Nanobody variants against a Streptosporangiales thioesterase family protein

The target is a thioesterase family protein from Streptosporangiales, possibly one domain of it: MTKFDEATRAIRVDDQTYDVCLDNGFSIGGPLNGGYLMAAMLRAVVDESPHEHPVSTSAQFLRVARPGAARVRVERIKTGRTAAVSRATLIQEGQAVVEALVTTATLDPDAVPVWSDGPSARMPEPDECVRLPDPKPESGLTLNHQIELRFDPPTVGWLKGEPTGRPEMRAYFRLAEPQDPDPYVLALAVDAMPPVVFSAGMRGWAPTVELTWHLRALPAPGWLTVIGSGRLISDGWFDEEVEVWDSAGRLVAQSRQLARLGRG

The starting nanobody, numbered sequentially along its chain, is: QVQLVESGGGLVQAGGSLRLSCAASGSDFIFLIMGWYRQAPGKQRELVAAIGIYGGTYYGDFVKGRFTISRGNAKNTVYLQMNSLSVEDTAVYYCAAFLDPYSPLGEDYWGQGTQVTVSS

Here is the predicted structure of the unmutated complex.
Amino acid sequence: MTKFDEATRAIRVDDQTYDVCLDNGFSIGGPLNGGYLMAAMLRAVVDESPHEHPVSTSAQFLRVARPGAARVRVERIKTGRTAAVSRATLIQEGQAVVEALVTTATLDPDAVPVWSDGPSARMPEPDECVRLPDPKPESGLTLNHQIELRFDPPTVGWLKGEPTGRPEMRAYFRLAEPQDPDPYVLALAVDAMPPVVFSAGMRGWAPTVELTWHLRALPAPGWLTVIGSGRLISDGWFDEEVEVWDSAGRLVAQSRQLARLGRG
Amino acid sequence: QVQLVESGGGLVQAGGSLRLSCAASGSDFIFLIMGWYRQAPGKQRELVAAIGIYGGTYYGDFVKGRFTISRGNAKNTVYLQMNSLSVEDTAVYYCAAFLDPYSPLGEDYWGQGTQVTVSS
């Protein structure tokens, strides 16, 4: 069992409740990463569901999650032949931390798209891409030890104080510990990059308020390509859209989030 | 214009205690991480303690439980309680703040420093 699988493991304790142990290895400077939280919650939802795959997740991030014990409560709202809908609540210390609606269905791994438009941007080879520098240990950024991001060089100028002025960012992604991607890895991938607004010259704490993502196909082994962009930065609010492509050139995930720049 | 202002330094006898304070002014940002570094004459600046906005702490190895960092109700205020001081703790103590965890080479904000002197 890989570190990611262990860190997202949900253990059923009754019909609607799962114990999870949130892992400090997925922190982004103190707070736990939202994609990691969604992955852990989706383990519980899929375990409870008659359907195998979490095809849609609409999550509200209500409160910062901390490492340690937590619970996922799953309420099945609707059960159908094609899909089921559940409410999932991540609870820590008696409070809701994340609230989500999840649609589960069973995807056909052999399905061929009727139509697909391809990635919105081209990527150089992974060996031509740039890794983030190692973070200071006191930063509390541990997520970088669990994943590998290799950025398209034009989208990483913000690291040296030269942002492009456009809220765009793209990278290859994989887990640092070798593992084929699956739907839970994709939940992490849609939220794994730094905020795209860093490329527009913004900096600082930028928590996700709401994120909706869709699982579109089961991913092939290999690198994922993550392409992020935003459309509006205004009054401290910004959006971020992400598309995730697998090594076989298929769109495997897409997301949109609303986030808030931290202000004193 | 952001300024970090330290206070609470001074002269103390070995075995004594001091409490350092730091507040940021002029900031439109909430600093995700704040902390304390120190530099003795002829030595490199070294981490004493750091604290995240949500309470995660990190201490230099030499602290050995003697110091405690905390963050005030004001988002950009930090404190360092220093107990069981020894002459080896004599240094200039600097408040530091970091905008985000991705900035190992990025914009670090530093105070002017406050002298702590421990006499035997």
């Amino acid at each position: 069992m890989t570190k990611f699988d262990e860190a997202t493991r949900a253990i059923r304790v009754d019909d609607q409740t799962y114990d999870v142990c949130l892992d400090n290895g997925f922190s982004i400077g103190g707070p736990l990463n939202g994609g990691y939280l969604m992955a852990a919650m989706l383990r519980a939802v899929v375990d409870e569901s008659p359907h195998e795959h979490p095809v849609s997740t609409s999550a509200q991030f209500l409160r910062v999650a901390r490492p340690g014990a937590a619970r996922v409560r799953v309420e099945r709202i609707k059960t159908g032949r094609t899909a089921a809908v559940s409410r999932a609540t991540l609870i820590q210390e008696g409070q809701a931390v994340v609230e989500a609606l999840v649609t589960t269905a069973t995807l056909d791994p052999d399905a061929v798209p009727v139509w697909s438009d391809g990635p919105s941007a081209r990527m150089p080879e992974p060996d031509e891409c740039v890794r983030l520098p190692d973070p200071k240990p006191e930063s509390g950024l541990t997520l970088n030890h669990q994943i590998e991001l290799r950025f398209d060089p034009p989208t990483v100028g913000w690291l040296k104080g030269e942002p492009t002025g456009r809220p765009e960012m793209r990278a290859y992604f994989r887990l640092a510990e070798p593992q084929d991607p699956d739907p839970y890895v994709l939940a992490l991938a849609v939220d794994a990059m730094p905020p795209v607004v860093f490329s527009a010259g913004m900096r600082g704490w930028a928590p996700t308020v709401e994120l909706t993502w869709h699982l579109r196909a089961l991913p092939a082994p290999g690198w994922l390509t993550v392409i992020g962009s935003g459309r509006l930065i205004s009054d401290g609010w910004f959006d971020e859209e992400v598309e995730v492509w697998d090594s076989a050139g298929r769109l495997v995930a897409q997301s949109r989030q609303l986030a808030r720049l931290g202000r004193g | 214009q952001v300024q970090l202002v330290e206070s609470g330094g001074g002269l103390v006898q070995a075995g004594g205690s001091l409490r350092l304070s730091c507040a940021a002014s002029g900031s439109d940002f909430i600093f995700l991480i704040m902390g304390w570094y120190r530099q003795a004459p002829g030595k490199q600046r070294e981490l004493v303690a750091a604290i995240g906005i949500y309470g995660g702490t990190y201490y230099g190895d030499f602290v050995k439980g003697r110091f405690t960092i905390s963050r005030g109700n004001a988002k950009n205020t930090v404190y360092l309680q220093m107990n069981s001081l020894s002459v080896e703790d004599t240094a200039v103590y600097y408040c530091a703040a970091f905008l985000d965890p991705y900035s190992p080479l990025g914009e670090d904000y530093w105070g002017q420093g406050t002298q702590v002197t421990v006499s035997s």

All structures and binding effects described here are computed predictions, and none has been measured.

The first candidate carries the replacements F98Y and Y102W in CDR3 and is predicted to be neutral against the starting design, which remains the reference. Binder F98 only grazes target K136, whereas tyrosine packs against it. Binder Y102 rests among target L132, L141, W158, P194 and F198, and tryptophan keeps these contacts while adding P133. This hydrophobic patch appears to accept either aromatic ring.

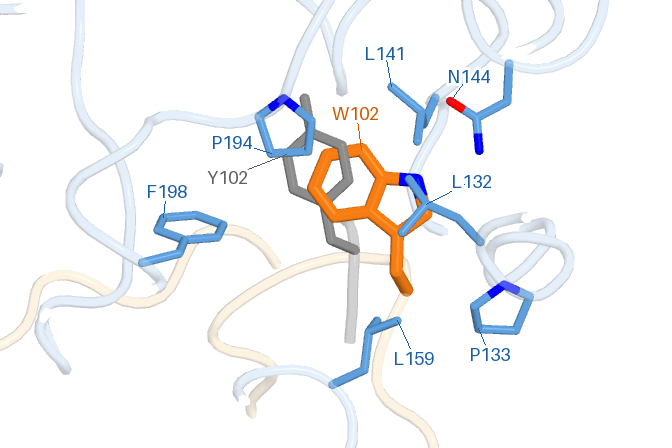
Y102W is shown with the old side chain in gray, the new one in orange and target residues, including L132, P133, L141 and F198, in blue. Each close-up shows one of several predicted models, with close polar atoms joined by dashes; some don't hold up in repeat predictions, and the text doesn't count them.

Combining Y54F, L99E and P104L is predicted to weaken binding. In the reference, Y54 in CDR2 lies against target P31, V64 and W205, with a hydrogen bond to W205 and a backbone hydrogen bond to R66. In CDR3, L99 meets target R203 and P104 meets target P135. The candidate drops a hydroxyl, adds a charge and frees the backbone at a proline, but it cannot be placed reliably on the target, so the cause is unresolved.

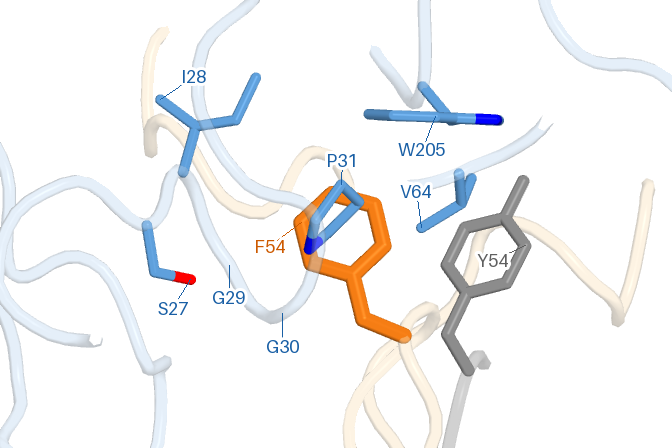
Y54F is overlaid on the reference pose beside target P31, V64 and W205.

The candidate with I30L, Y58F and L99F ranks lower. Binder I30 in CDR1 normally touches target G262 and R263, Y58 in CDR2 covers target P137 and E138, and L99 leans on target R203. The replacements are chemically conservative, so altered shape or the missing hydroxyl may matter, although there is no dependable model to check this against.

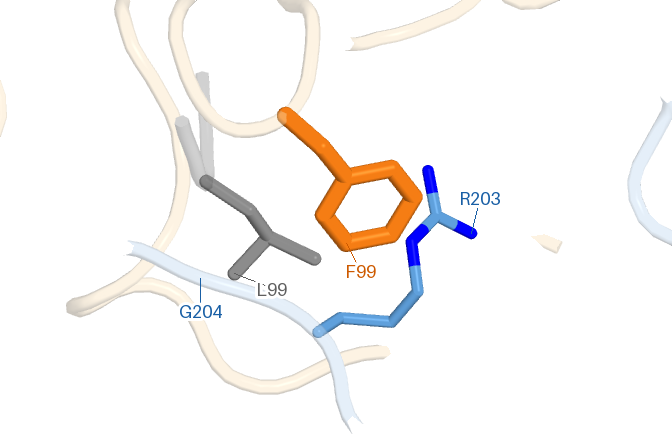
L99F is shown near target R203 and G204.

Together, A50H, Y54W and Y102L are predicted to be deleterious. The small A50 in CDR2 sits against target E138, where histidine may lack room, and tryptophan adds bulk beside target P31 and W205. Leucine at binder position 102 stays hydrophobic but probably covers less of the patch around target W158 and F198 than a ring does. The new contacts are uncertain.

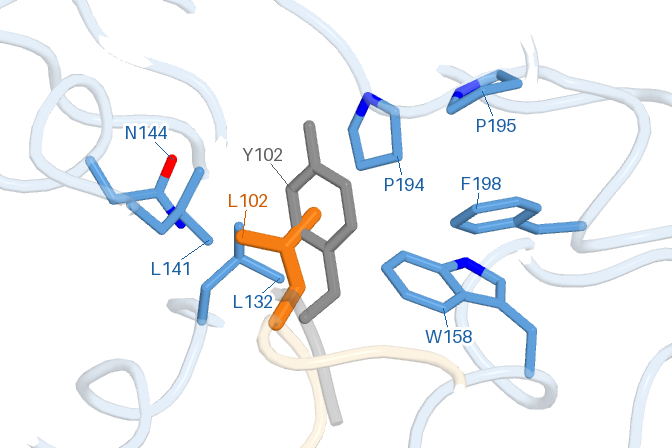
Y102L is shown among target L132, L141, W158 and F198.

With P101S and Y102I, the nanobody is predicted to bind more weakly. Binder P101 contacts target L141 in the reference and may help hold the neighboring tyrosine in place. Serine could loosen this part of CDR3, while isoleucine lacks a broad aromatic face. No reliable complex emerges to separate these possibilities.

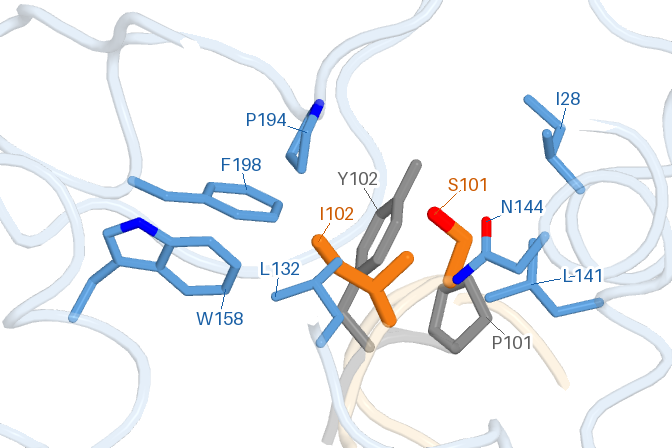
Y102I and P101S appear with target I28, L141, W158 and F198.

The set I30W, G55Q and S103D is predicted to be damaging. It puts a large ring where binder I30 meets target G262 and R263, and adds a side chain to a CDR2 glycine with no lasting target contact. Binder S103 hydrogen bonds to target R203, which aspartate could in principle also do. With the candidate's placement unsettled, the contacts do not explain the result.

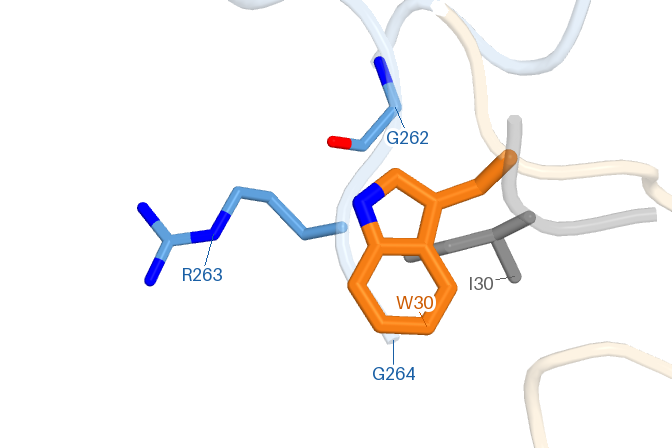
I30W is shown beside target G262, R263 and G264.

Introducing Y58K and Y102R is predicted to weaken binding. Both binder tyrosines provide packing in the reference, and both become flexible, positively charged residues. Lysine might suit target E138, but arginine seems a poor match for the nonpolar surface around target L141 and F198. This is an inference from the old contacts, since the new arrangement is unreliable.

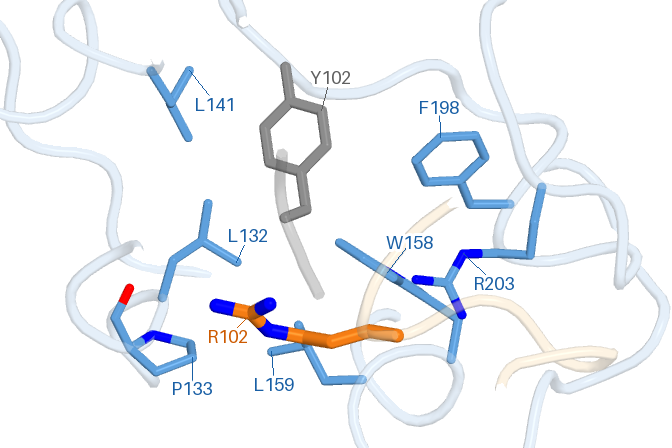
Y102R is superimposed on the reference pose near target L141, W158, F198 and R203.

The pair L32V and Y102P ranks below the reference. Valine shortens a CDR1 side chain that touches target W205. Proline removes the aromatic ring from the target's hydrophobic patch and constrains the CDR3 backbone, and the candidate has no well-defined binding position. Every nonaromatic residue tried at binder position 102 accompanies a lower ranking, which suggests that the ring matters, though it is never replaced alone.

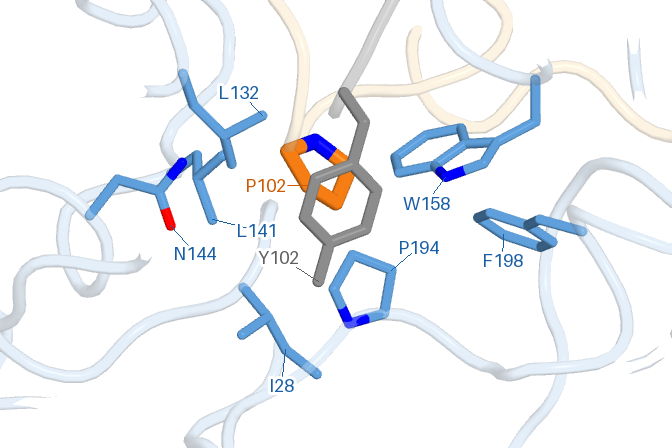
Y102P is shown with target L132, L141, W158 and F198.

A candidate bearing A50L, L99N and S103W is predicted to bind more weakly. Leucine could crowd target E138, asparagine offers less nonpolar surface to target R203, and tryptophan removes the serine hydroxyl near that same arginine. Any of these might contribute, and the modelled complex is too uncertain to choose among them.

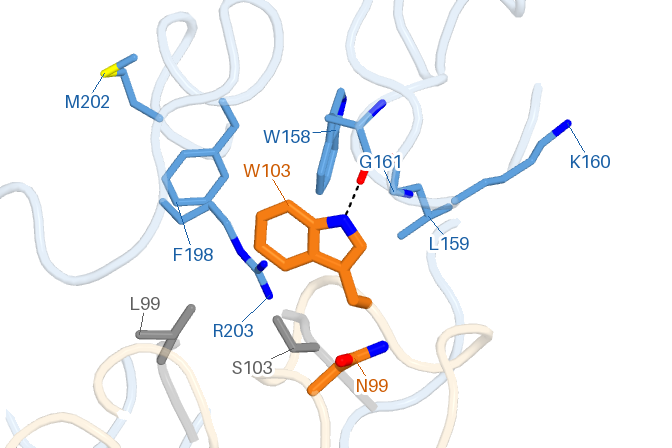
S103W and L99N appear near target W158, L159, F198 and R203.

The replacements F29W, L99N and P101T are jointly predicted to be deleterious. In the reference, F29 in CDR1 only brushes target R203, while binder L99 and P101 pack against target R203 and L141, respectively. No trustworthy new contacts are available. Each candidate that replaces L99 ranks lower, hinting that leucine suits the aliphatic stretch of the target arginine, but other changes always come with it.

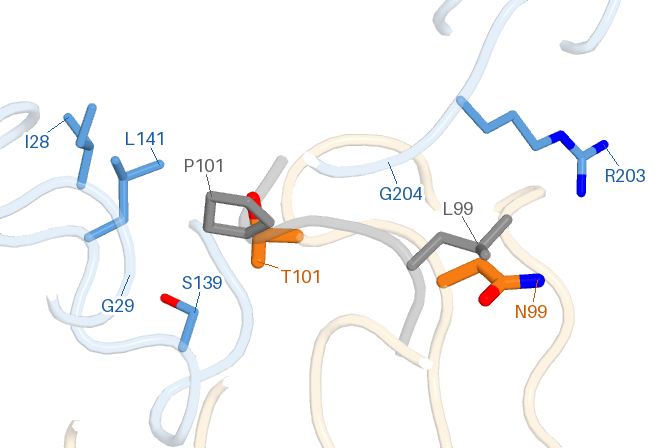
P101T and L99N are shown with target I28, L141 and R203.

Making F29Q and P104D is predicted to be tolerated, with a similar ranking that leaves the reference unchanged. Binder Q29 skims target R203 much as phenylalanine does, and D104 gives up the contact with target P135. Nearby, binder P101 gains a backbone hydrogen bond with target K136, binder Y102 trades target P194 and F198 for P133 and P135, and binder D100 leaves target F198. The gains and losses may roughly cancel.

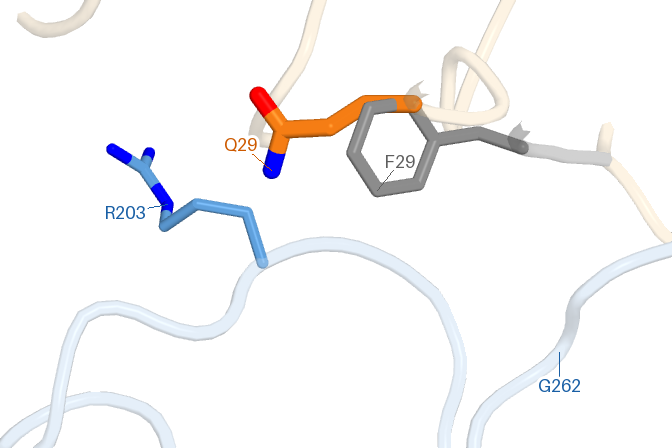
F29Q is shown beside target R203 and G262.

The combination of L32S, F98D and P104L is predicted to be strongly beneficial, and this candidate becomes the reference. Binder D98 forms a salt bridge with target K136, which phenylalanine hardly reaches. Binder L104 retains proline's contact with target P135 and extends to L132, P133 and L159, a nonpolar surface well suited to leucine. Binder S32 lets go of target W205.

Elsewhere, hydrogen bonds involving backbone atoms appear from binder D100, Y102 and S103 to target G204, R203 and K136, respectively, while binder I30, P101 and Y102 lose their respective contacts with target R263, L141 and L132. The charge pairing and wider packing plausibly drive the gain, but no replacement is isolated. P104L also occurs in the lower-ranked candidate with Y54F and L99E, so it does not guarantee an improvement.

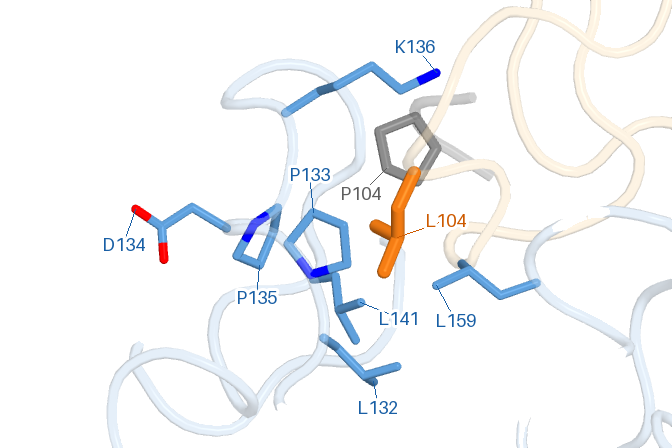
P104L is shown among target L132, P133, P135 and L159.

Adding G56N and E107N to this reference is predicted to strengthen binding, and both are carried forward. Binder E107 in CDR3 forms a salt bridge with target K136 but also lies close to the negatively charged target E138. Neutral asparagine keeps only a light touch on K136, and relief of repulsion may outweigh the lost bridge, especially with binder D98 already paired to that lysine. N56 in CDR2 comes just within reach of target G29 and G30, where glycine has no stable contact, and binder S103 gains a hydrogen bond to target R203. Either replacement could be responsible.

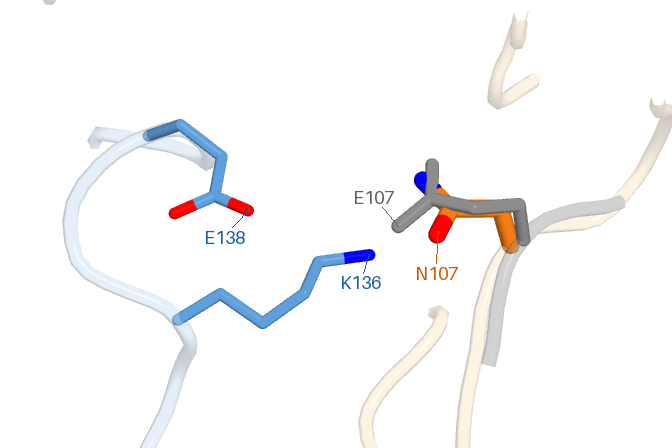
E107N is shown with target K136 and E138.

The candidate with D28W, Y54I and S103E is predicted to be neutral, so the reference stands. Tryptophan at CDR1 position 28 loses a marginal contact with target R263. Binder I54 keeps target P31 and V64, loses W205, and adds G30 and R66, with a backbone hydrogen bond to the latter. Binder E103 retains the backbone bond to target K136 but drops the bond to R203. New packing by binder F31 on target W205 and R263, and by binder I53 on target P31, may offset binder Y102 leaving target W158 and binder L104 leaving target P135.

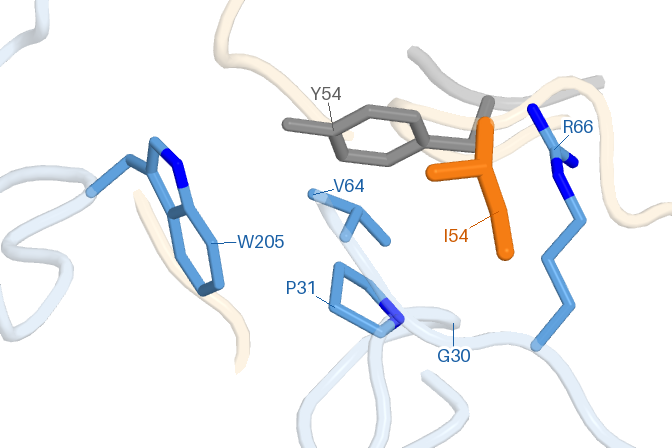
Y54I is shown near target G30, P31, V64, R66 and W205.

The best design overall carries L32S, G56N, F98D, P104L and E107N, ranks far higher than the start and has a confidently predicted interface: QVQLVESGGGLVQAGGSLRLSCAASGSDFIFSIMGWYRQAPGKQRELVAAIGIYGNTYYGDFVKGRFTISRGNAKNTVYLQMNSLSVEDTAVYYCAADLDPYSLLGNDYWGQGTQVTVSS

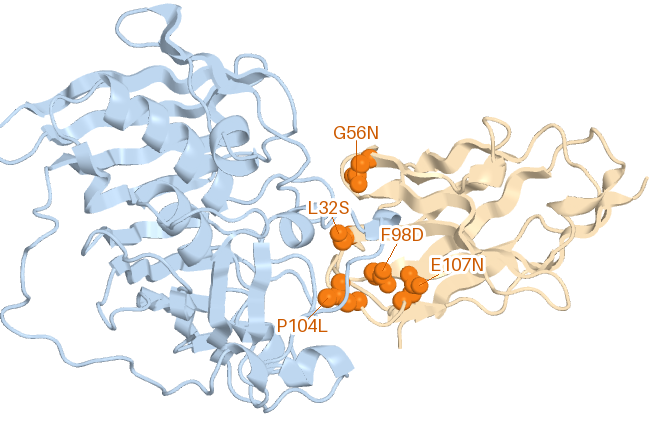
The final complex is shown with the target in pale blue, the binder in pale orange and the side chains that differ from the start as orange spheres.

The predictions favor a binder whose CDR3 covers the target's hydrophobic surface and pairs with its basic residues. That means tyrosine or tryptophan at 102 against target L141, W158, P194 and F198, leucine at 104 against target L132, P133, P135 and L159, and aspartates at 98 and 100 facing target K136 and R203. Around target E138, the preferred design keeps a hydrogen bond from framework Y37, packing from binder L47, A50 and Y58, and a neutral residue at 107. Binder position 54 appears to accept either tyrosine or isoleucine against target P31 and V64.

The predictions disfavor a nonaromatic residue at binder position 102, added bulk at 50, and replacement of I30, Y58, L99 or P101. These cautions are tentative, because each rests on candidates with several changes at once.